# Designing a minibinder against Tum1

The target is the probable 3-mercaptopyruvate sulfurtransferase Tum1 from Schizosaccharomyces pombe.

Target sequence: MFSVGKKISFILPIKGVLQKLKDNAQKTVLLDATWYLPTDTKNGKKEYLESRLPGAQYFDIDEAKDHKNPLPHMLPPADEFASYVGKLGIDRNTNVIIYDRKGFFSSPRVFWTFKVFGHEHVFLFPNAFNAWKTEGLELETGEPRTPKPVVYEGAKLNKDLVASFDDIVKVIESPDAAGVHIVDARAHERFLGNVPESRPGLASGHIPTSINIPFTETTAAGITAPKPEEDLEKVFSSHGLTDKSVPIITSCGSGVTASVLFAALKECGFKDVRVYDESWSGYGKRANEDSSLLATGP

Starting binder sequence: DLTEVEKYIIMAYWLFELAREYLEEGKYDRALQLVNLALKYAHRAHELSKKYGHTDLAEEAKRMIEEIEKLRQEIEDAMQS

The predicted pose of the binder on its target:
């Protein structure tokens, strides 16, 4: 017996985006979450100011962060998240559709951020600009509008979606009893410890017991879109991730590409997925000072 | 499946509402740009709905054109004030 069709994914093709824009019951906000590495010559906010999907607001990952924490891109306090998104015209009932210009790179980090603070009406739109053009739809240019601020109520950090350093230590200390997979989204040579980290004071290697799935294994055409679900399932099963009920913690350099894995795993129906927000930026410093926290090689 | 007619109707409404917001902010050049694009999409929807025999959608597109033209006139009047 065939199932009656699949639950609608939070990863939307353009037809799904248009259906959300049609929804009269709930306001929809398009978010440009474009972000580039600090060493990149491109600037996401500058690009947003030049052109955007019509009506899109800009979500700045480097502004919407914990400004009191020296680690990059750490989640902001809940009240600061609420204030930030409220200034973008987003309340708790707003449909939020997130894209980035690279396709499927920084938008999953923003998706995860919304999920962490309990926002249920959040969606990803990969390959947005190409899909928009292919459908014969024009971009908006010129000075963007200023949204009217709203009050965002009820933002509360959901600890079931975030892993702490203490959570990682519990897994390392009792790997068989924990039954948790730690999955590292970084490039393979960084995982192995074969190349130095770009930030000083960080060990080269990985979290003991972790497995490496470089995030580009989950994307198609470079990083423009996630692979289809059936191909994602093959990627995960080839790394031993077959039981959808087993807890998974994703990690990377600073939490951006770990969120790509988060989205891909959730699309495949993995039930318990958390992002280790500190990632290597926090962990690698500790591992440099305590060799029991560090593994190298395969 | 979302039809090509419905795509243009959805986008015409989306752009119409954005143009109204720009008008309220006093950003008349932006409002005019968006209302003209909304009108372009509404006309395209009207033409396609008639071509495909979608009588209800053709009537909806015609009503949209009238509303969009009214907003364009409001924007143009504001620009001349």
């Amino acid at each position: 017996m065939f199932s009656v069709g699949k639950k609608i994914s939070f990863i939307l093709p353009i037809k799904g985006v248009l259906q959300k824009l049609k929804d009269n019951a709930q306001k929809t906000v398009l978010l440009d979450a474009t972000w580039y590495l600090p060493t990149d010559t491109k600037n996401g906010k500058k690009e947003y100011l030049e052109s955007r999907l019509p009506g899109a607001q800009y979500f700045d990952i480097d502004e919407a962060k914990d400004h009191k924490n020296p680690l990059p891109h750490m989640l902001p306090p809940a009240d600061e998240f609420a204030s930030y998104v409220g200034k973008l015209g987003i309340d708790r009932n707003t449909n939020v559709i997130i894209y980035d210009r690279k396709g499927f790179f920084s938008s999953p980090r923003v998706f995860w951020t919304f999920k962490v603070f309990g926002h249920e009406h959040v969606f990803l739109f990969p390959n947005a600009f190409n899909a928009w053009k292919t459908e014969g739809l024009e971009l908006e240019t010129g000075e963007p509008r200023t949204p009217k601020p709203v009050v965002y109520e009820g933002a509360k950090l959901n600890k079931d979606l975030v892993a702490s350093f203490d959570d990682i230590v519990k897994v390392i200390e009792s790997p068989d009893a924990a039954g948790v997979h730690i999955v590292d989204a970084r490039a393979h040579e960084r995982f192995l410890g074969n190349v130095p980290e770009s930030r000083p004071g960080l060990a080269s290697g990985h979290i003991p017991t972790s497995i490496n799935i470089p995030f580009t294994e989950t994307t198609a055409a470079g990083i423009t879109a996630p692979k289809p679900e059936e191909d994602l399932e093959k990627v995960f099963s080839s790394h031993g991730l077959t039981d959808k009920s087993v807890p998974i913690i994703t990690s990377c350099g600073s939490g951006v590409t770990a969120s790509v894995l988060f989205a891909a795993l959730k699309e495949c129906g993995f039930k318990d997925v958390r992002v280790y927000d500190e990632s290597w930026s926090g962990y690698g410093k500790r591992a440099n000072e305590d060799s029991s926290l560090l593994a190298t090689g395969p | 499946d979302l039809t090509e007619v419905e795509k243009y109707i959805i986008m015409a409404y989306w752009l119409f509402e954005l143009a109204r917001e720009y008008l309220e902010e006093g950003k008349y050049d932006r409002a005019l740009q968006l209302v003209n694009l909304a009108l372009k999409y509404a006309h395209r929807a009207h033409e396609l709905s008639k071509k495909y025999g979608h009588t209800d959608l053709a009537e909806e597109a015609k009503r949209m054109i009238e509303e969009i033209e009214k907003l364009r006139q409001e924007i143009e009047d504001a620009m001349q004030s």

All structures and changes in binding described here come from computation, not measurement.

1. What happens when the starting binder, the first template, has Tyr41 changed to Phe? This tyrosine in helix 2 rests against target Leu137 and hydrogen-bonds to the backbone of target Glu138. Predicted binding is about the same, and the template is kept. Phenylalanine lacks the hydroxyl for that bond and makes no lasting target contact. The binder also sits differently on the target, so this is weak evidence that the bond is dispensable.

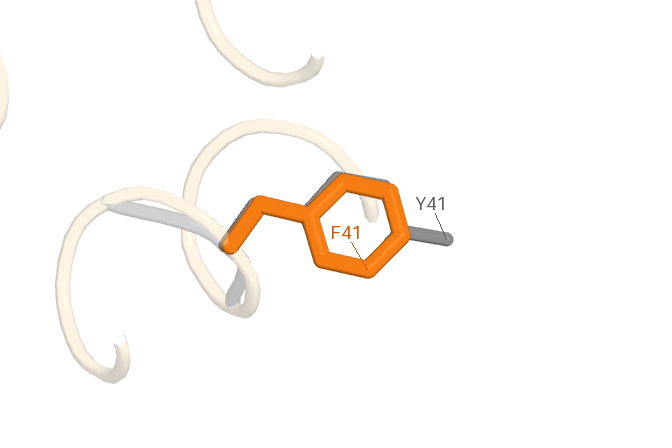
Tyr41 to Phe, with the old binder laid onto the new pose, the old side chain gray and the new one orange; target residues, blue in close-ups, are too distant to appear here. Dashes in these pictures mark polar contacts in a single prediction; a bond that most other predictions lack is treated as absent in the text.

2. Met11 in helix 1 lies against target Leu18, Trp132 and Leu137. How does Met11 to Tyr fare? The mutant scores below the template and is dropped. Tyr11 keeps target Trp132 and Leu137, reaches Pro54 and bonds to the Glu138 backbone, but leaves target Leu18. Binder Ile10 also loses target Leu21. A rigid ring probably fits this hydrophobic patch less well than flexible methionine.

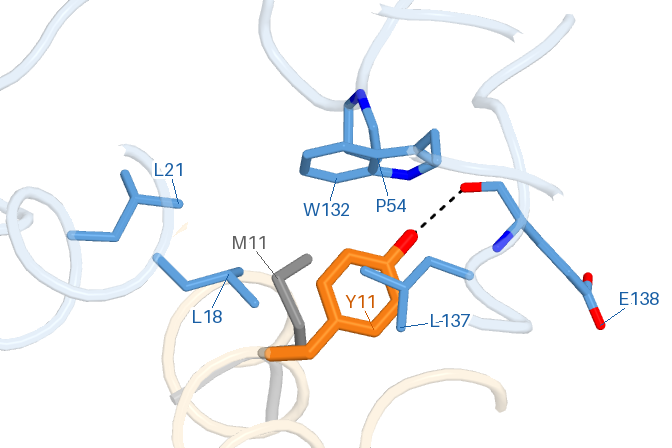
Met11 to Tyr, with target Leu18, Leu21, Pro54, Trp132, Leu137 and Glu138.

3. Lys7 in helix 1 touches target Leu18 and Glu135, forming both a salt bridge and a backbone hydrogen bond with the latter. What does Lys7 to Arg do? Predicted binding is probably weaker, so lysine stays. Arginine preserves the packing and the salt bridge but loses the backbone bond, perhaps because its broad, flat tip cannot sit where lysine's compact amine does.

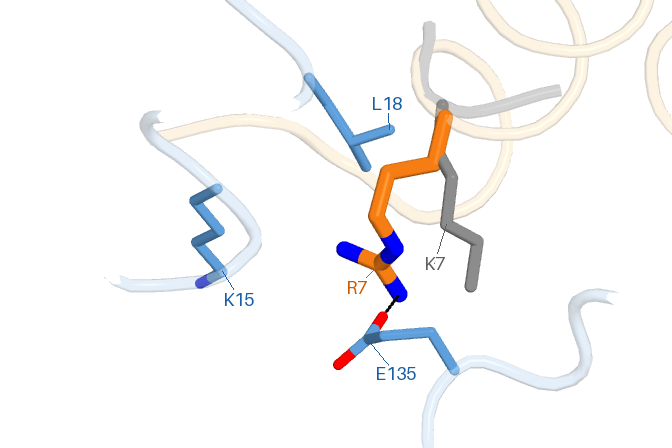
Lys7 to Arg, with target Lys15, Leu18 and Glu135.

4. What follows from combining Asp1 to Ser at the N-terminus, Glu17 to Leu in helix 1 and Met64 to Leu in helix 3? Asp1 only grazes target Lys15, and the others have no consistent target partner. The mutant is predicted to bind far more tightly and becomes the template. Leu17 meets target Ala25 and Gln26, while Ser1 and Leu64 make no lasting contact. Binder Tyr13 and Trp14 also reach target Ala25, and binder Glu6 pairs with target Lys22. Replacing a charge with a hydrophobic side chain may let helix 1 settle closer, though this comparison cannot separate the three mutations.

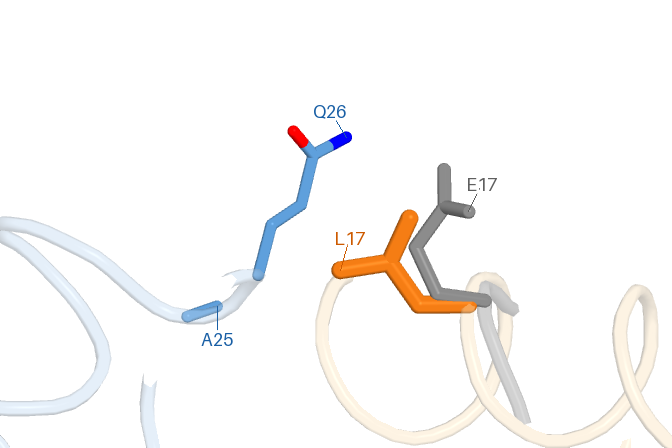
Glu17 to Leu, with target Ala25 and Gln26.

5. In helix 1, Ile10 nestles against target Leu18, Leu21 and Lys22, while Glu25 lies along target Arg145 and Thr146 and bonds to the Thr146 backbone. What is the effect of Ile10 to Tyr with Glu25 to Gln? The pair is predicted to destabilize the complex and is discarded. Tyr10 trades target Leu21 for Gln19, and Gln25 keeps the backbone bond but loses its packing. The salt bridge from binder Glu6 also disappears. Tyrosine may be too bulky here, but either mutation could be responsible.

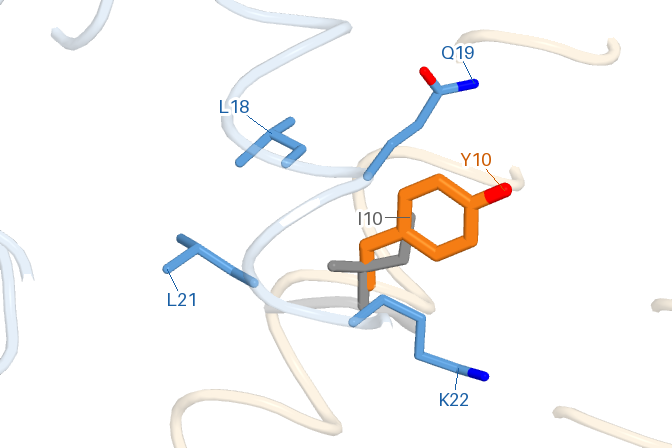
Ile10 to Tyr, with target Leu18, Gln19, Leu21 and Lys22.

6. How do Ser1 to Asp, Leu17 to Gln and Leu64 to Met perform together? Of the outgoing residues, only Leu17 engages the target, at Ala25 and Gln26. The mutant scores slightly below the template, which stands. Gln17 holds neither contact, and binder Tyr13 and Trp14 leave target Ala25. This sequence is simply the starting binder with Gln in place of Glu17, yet it gives back little of the earlier large gain. That suggests removing the negative charge matters more than adding leucine's packing.

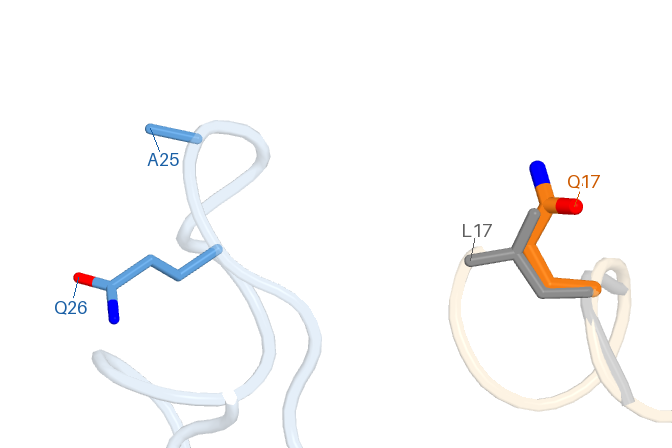
Leu17 to Gln, with target Ala25 and Gln26.

7. Leu15 in helix 1 touches target Pro54, whereas Ser1 and helix 3's Arg72 have no regular partner. What comes of Ser1 to Asp, Leu15 to Ile and Arg72 to Leu? This mutant is predicted to bind more weakly and is set aside. Ile15 still touches Pro54, and the other two remain unengaged. Binder Glu4 approaches target Glu135, and binder Arg30 nears target Arg52 while gaining a salt bridge to target Glu140. Repulsion between like charges might contribute, but the contacts give no clear explanation.

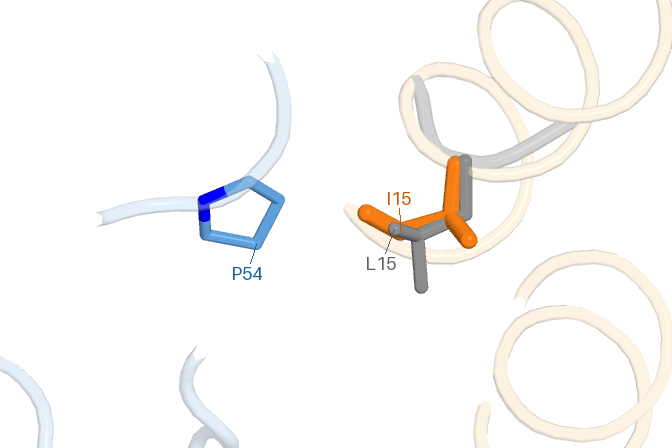
Leu15 to Ile, with target Pro54.

8. What if Ser1 to Asp, at the free N-terminus, accompanies Leu17 to Tyr, which replaces the leucine facing target Ala25 and Gln26? Predicted binding is essentially unchanged, and neither mutation is adopted. Asp1 forms a salt bridge with target Lys15, and Tyr17 retains only Gln26. Binder Glu6 and Ile10 lose their links to target Lys22 and Leu21, respectively, so gains and losses may cancel.

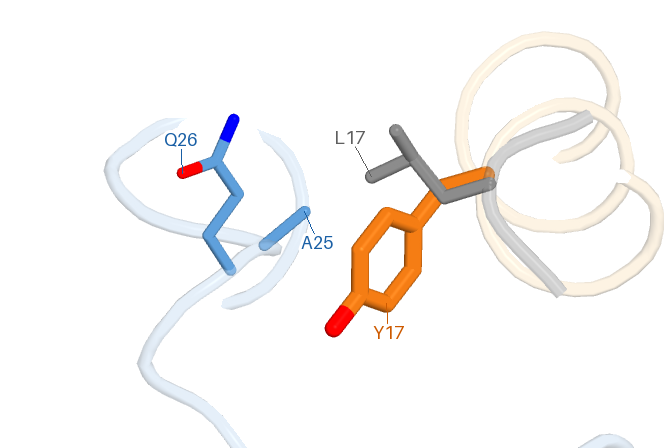
Leu17 to Tyr, with target Ala25 and Gln26.

9. How does the binder respond to Ser1 to Asp and Leu15 to Ile, joined by Leu34 to Met and Val35 to Ile in helix 2? Leu15 contacts target Pro54 and Leu34 contacts target Glu140, while Ser1 and Val35 lack stable target contacts. Predicted binding is stronger, making this the new template. Ile15 and Met34 keep the same partners, Asp1 brushes target Lys15, and Ile35 stays off the interface. Binder Trp14 now rests against target Leu30, Pro54 and Trp132, giving up Ala25 and its bond to the Pro54 backbone. Repacking within the binder may seat the tryptophan better, but no single mutation can be credited.

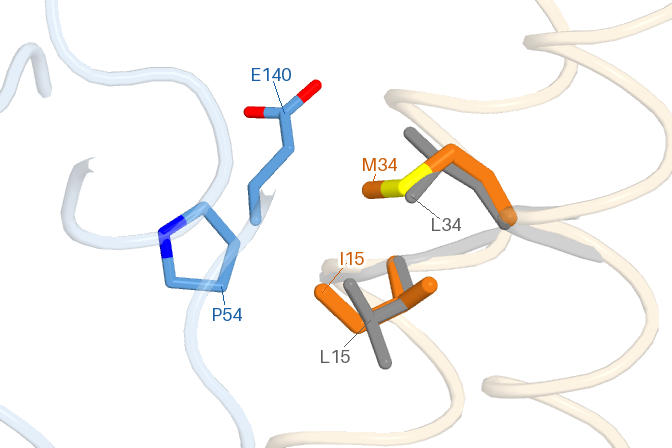
Leu34 to Met and Leu15 to Ile, with target Pro54 and Glu140.

10. Met11 still sits among target Leu18, Trp132 and Leu137. What does Met11 to Trp bring? The mutant scores far below the template, and methionine is retained. Like tyrosine, Trp11 reaches target Pro54 at the expense of target Leu18. Binder Ile10 loses that leucine too, and binder Lys7 loses its packing and backbone bond with target Glu135. Both aromatic substitutions suggest that a large ring here pushes neighboring residues off their partners.

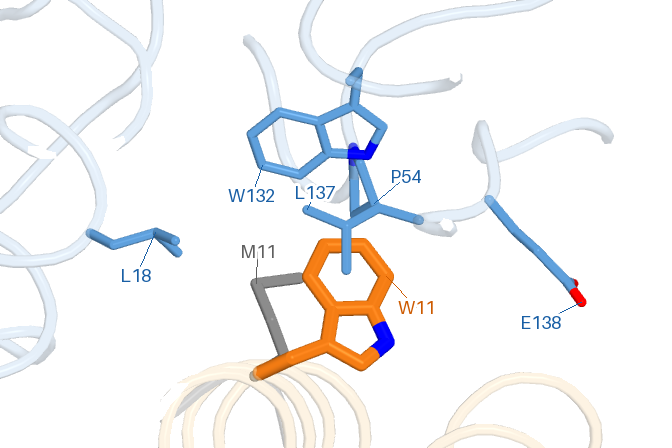
Met11 to Trp, with target Leu18, Pro54, Trp132, Leu137 and Glu138.

11. Gln33 in helix 2 has no persistent contact with the target. How does Gln33 to Glu turn out? It is predicted to stabilize the complex slightly and enters the template. Glu33 only skims target Thr141. Binder Trp14 regains its bond to the target Pro54 backbone while losing its packing against Pro54 and Trp132. These shifts do not clearly account for the small gain.

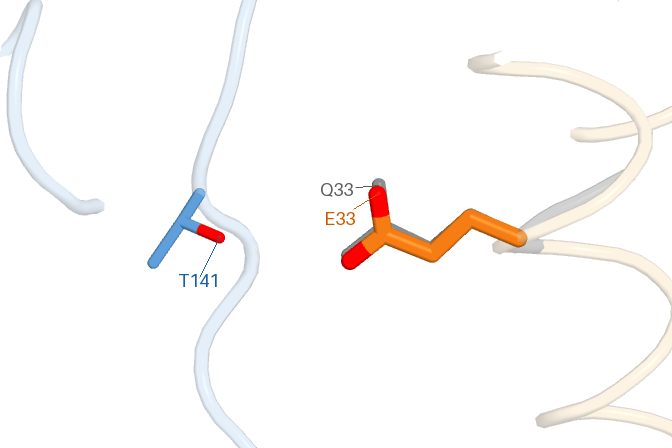
Gln33 to Glu, with target Thr141.

12. What about Glu25 to His, where the glutamate lies against target Arg145 and Thr146 and bonds to the latter's backbone? The mutant scores about level with the template and is not taken forward. His25 makes only faint contact with Thr146, which suggests that the glutamate's interactions add little overall, perhaps because water competes for these polar groups.

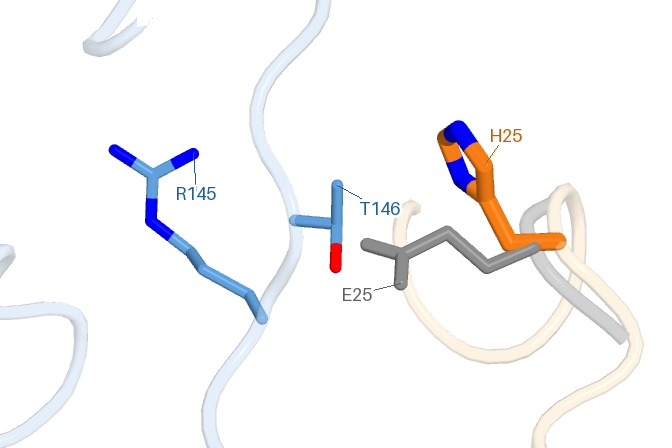
Glu25 to His, with target Arg145 and Thr146.

13. In the current template, neither Leu17 nor Arg72 holds a contact with the target. What results from Leu17 to Tyr with Arg72 to Leu? Predicted binding hardly moves, so the template remains. Tyr17 reaches target Gln26, Leu72 stays unengaged, and binder Glu25 gains a salt bridge with target Arg145. Position 17 again seems to tolerate different uncharged side chains.

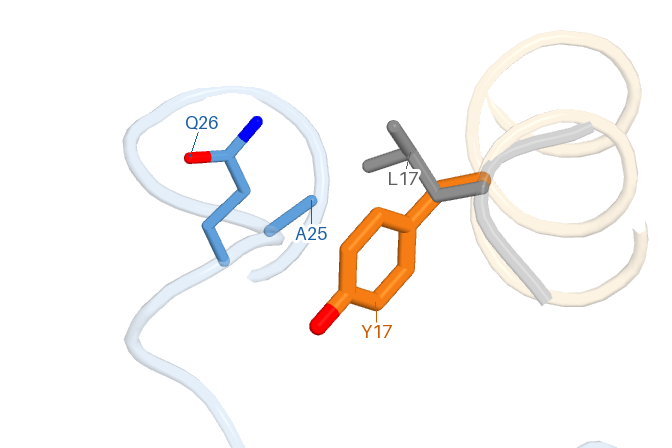
Leu17 to Tyr, shown beside target Ala25 and Gln26.

14. Glu21 in helix 1 forms a salt bridge with target Arg145. How does Glu21 to Trp compare? The mutant is predicted to bind about as tightly as the template, which is kept. Trp21 lies against target Gln26 and Arg145, and binder Tyr13 and Leu17 gain contacts with Gln26. The added packing plausibly offsets the lost charge pair.

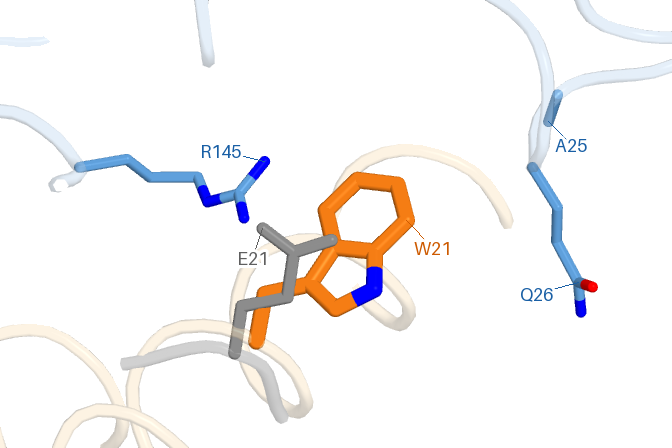
Glu21 to Trp, with target Ala25, Gln26 and Arg145.

The best design is mutant 11, which is predicted to bind far more tightly than the starting binder and has a confidently modelled interface. It carries Leu15 to Ile, Glu17 to Leu, Gln33 to Glu, Leu34 to Met, Val35 to Ile and Met64 to Leu.

Final sequence: DLTEVEKYIIMAYWIFLLAREYLEEGKYDRALEMINLALKYAHRAHELSKKYGHTDLAEEAKRLIEEIEKLRQEIEDAMQS

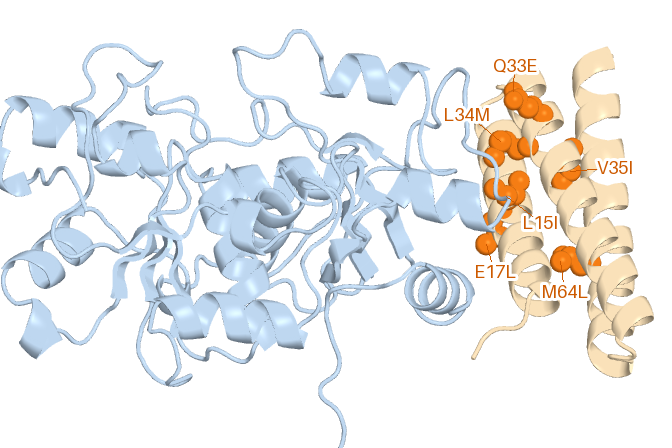
The whole final complex, with the target pale blue, the binder pale orange and side chains that differ from the start as orange spheres.

The predictions favor a binder whose first helix presents closely fitting hydrophobic side chains. Ile10, Met11 and Trp14 cover the target patch of Leu18, Leu21, Trp132 and Leu137, while binder Ile15 and Leu18 meet target Pro54. Lysine is probably preferable to arginine at position 7, opposite target Glu135. Position 17 appears to do best uncharged, with leucine and tyrosine serving similarly.

Along the target stretch from Glu138 to Lys148, the modelled interface uses hydrogen bonds and salt bridges from binder Tyr22, Glu24, Lys27, Arg30 and Lys40, although no mutant tests these residues. Glutamate is slightly favored at binder position 33, and Ile15, Met34 and Ile35 are favored as a group alongside Asp1. Positions 21, 25 and 41 each tolerate a substitution without gain. The predictions argue most clearly against aromatic rings at position 11, and more tentatively at position 10, where extra bulk seems to cost more than its new contacts return.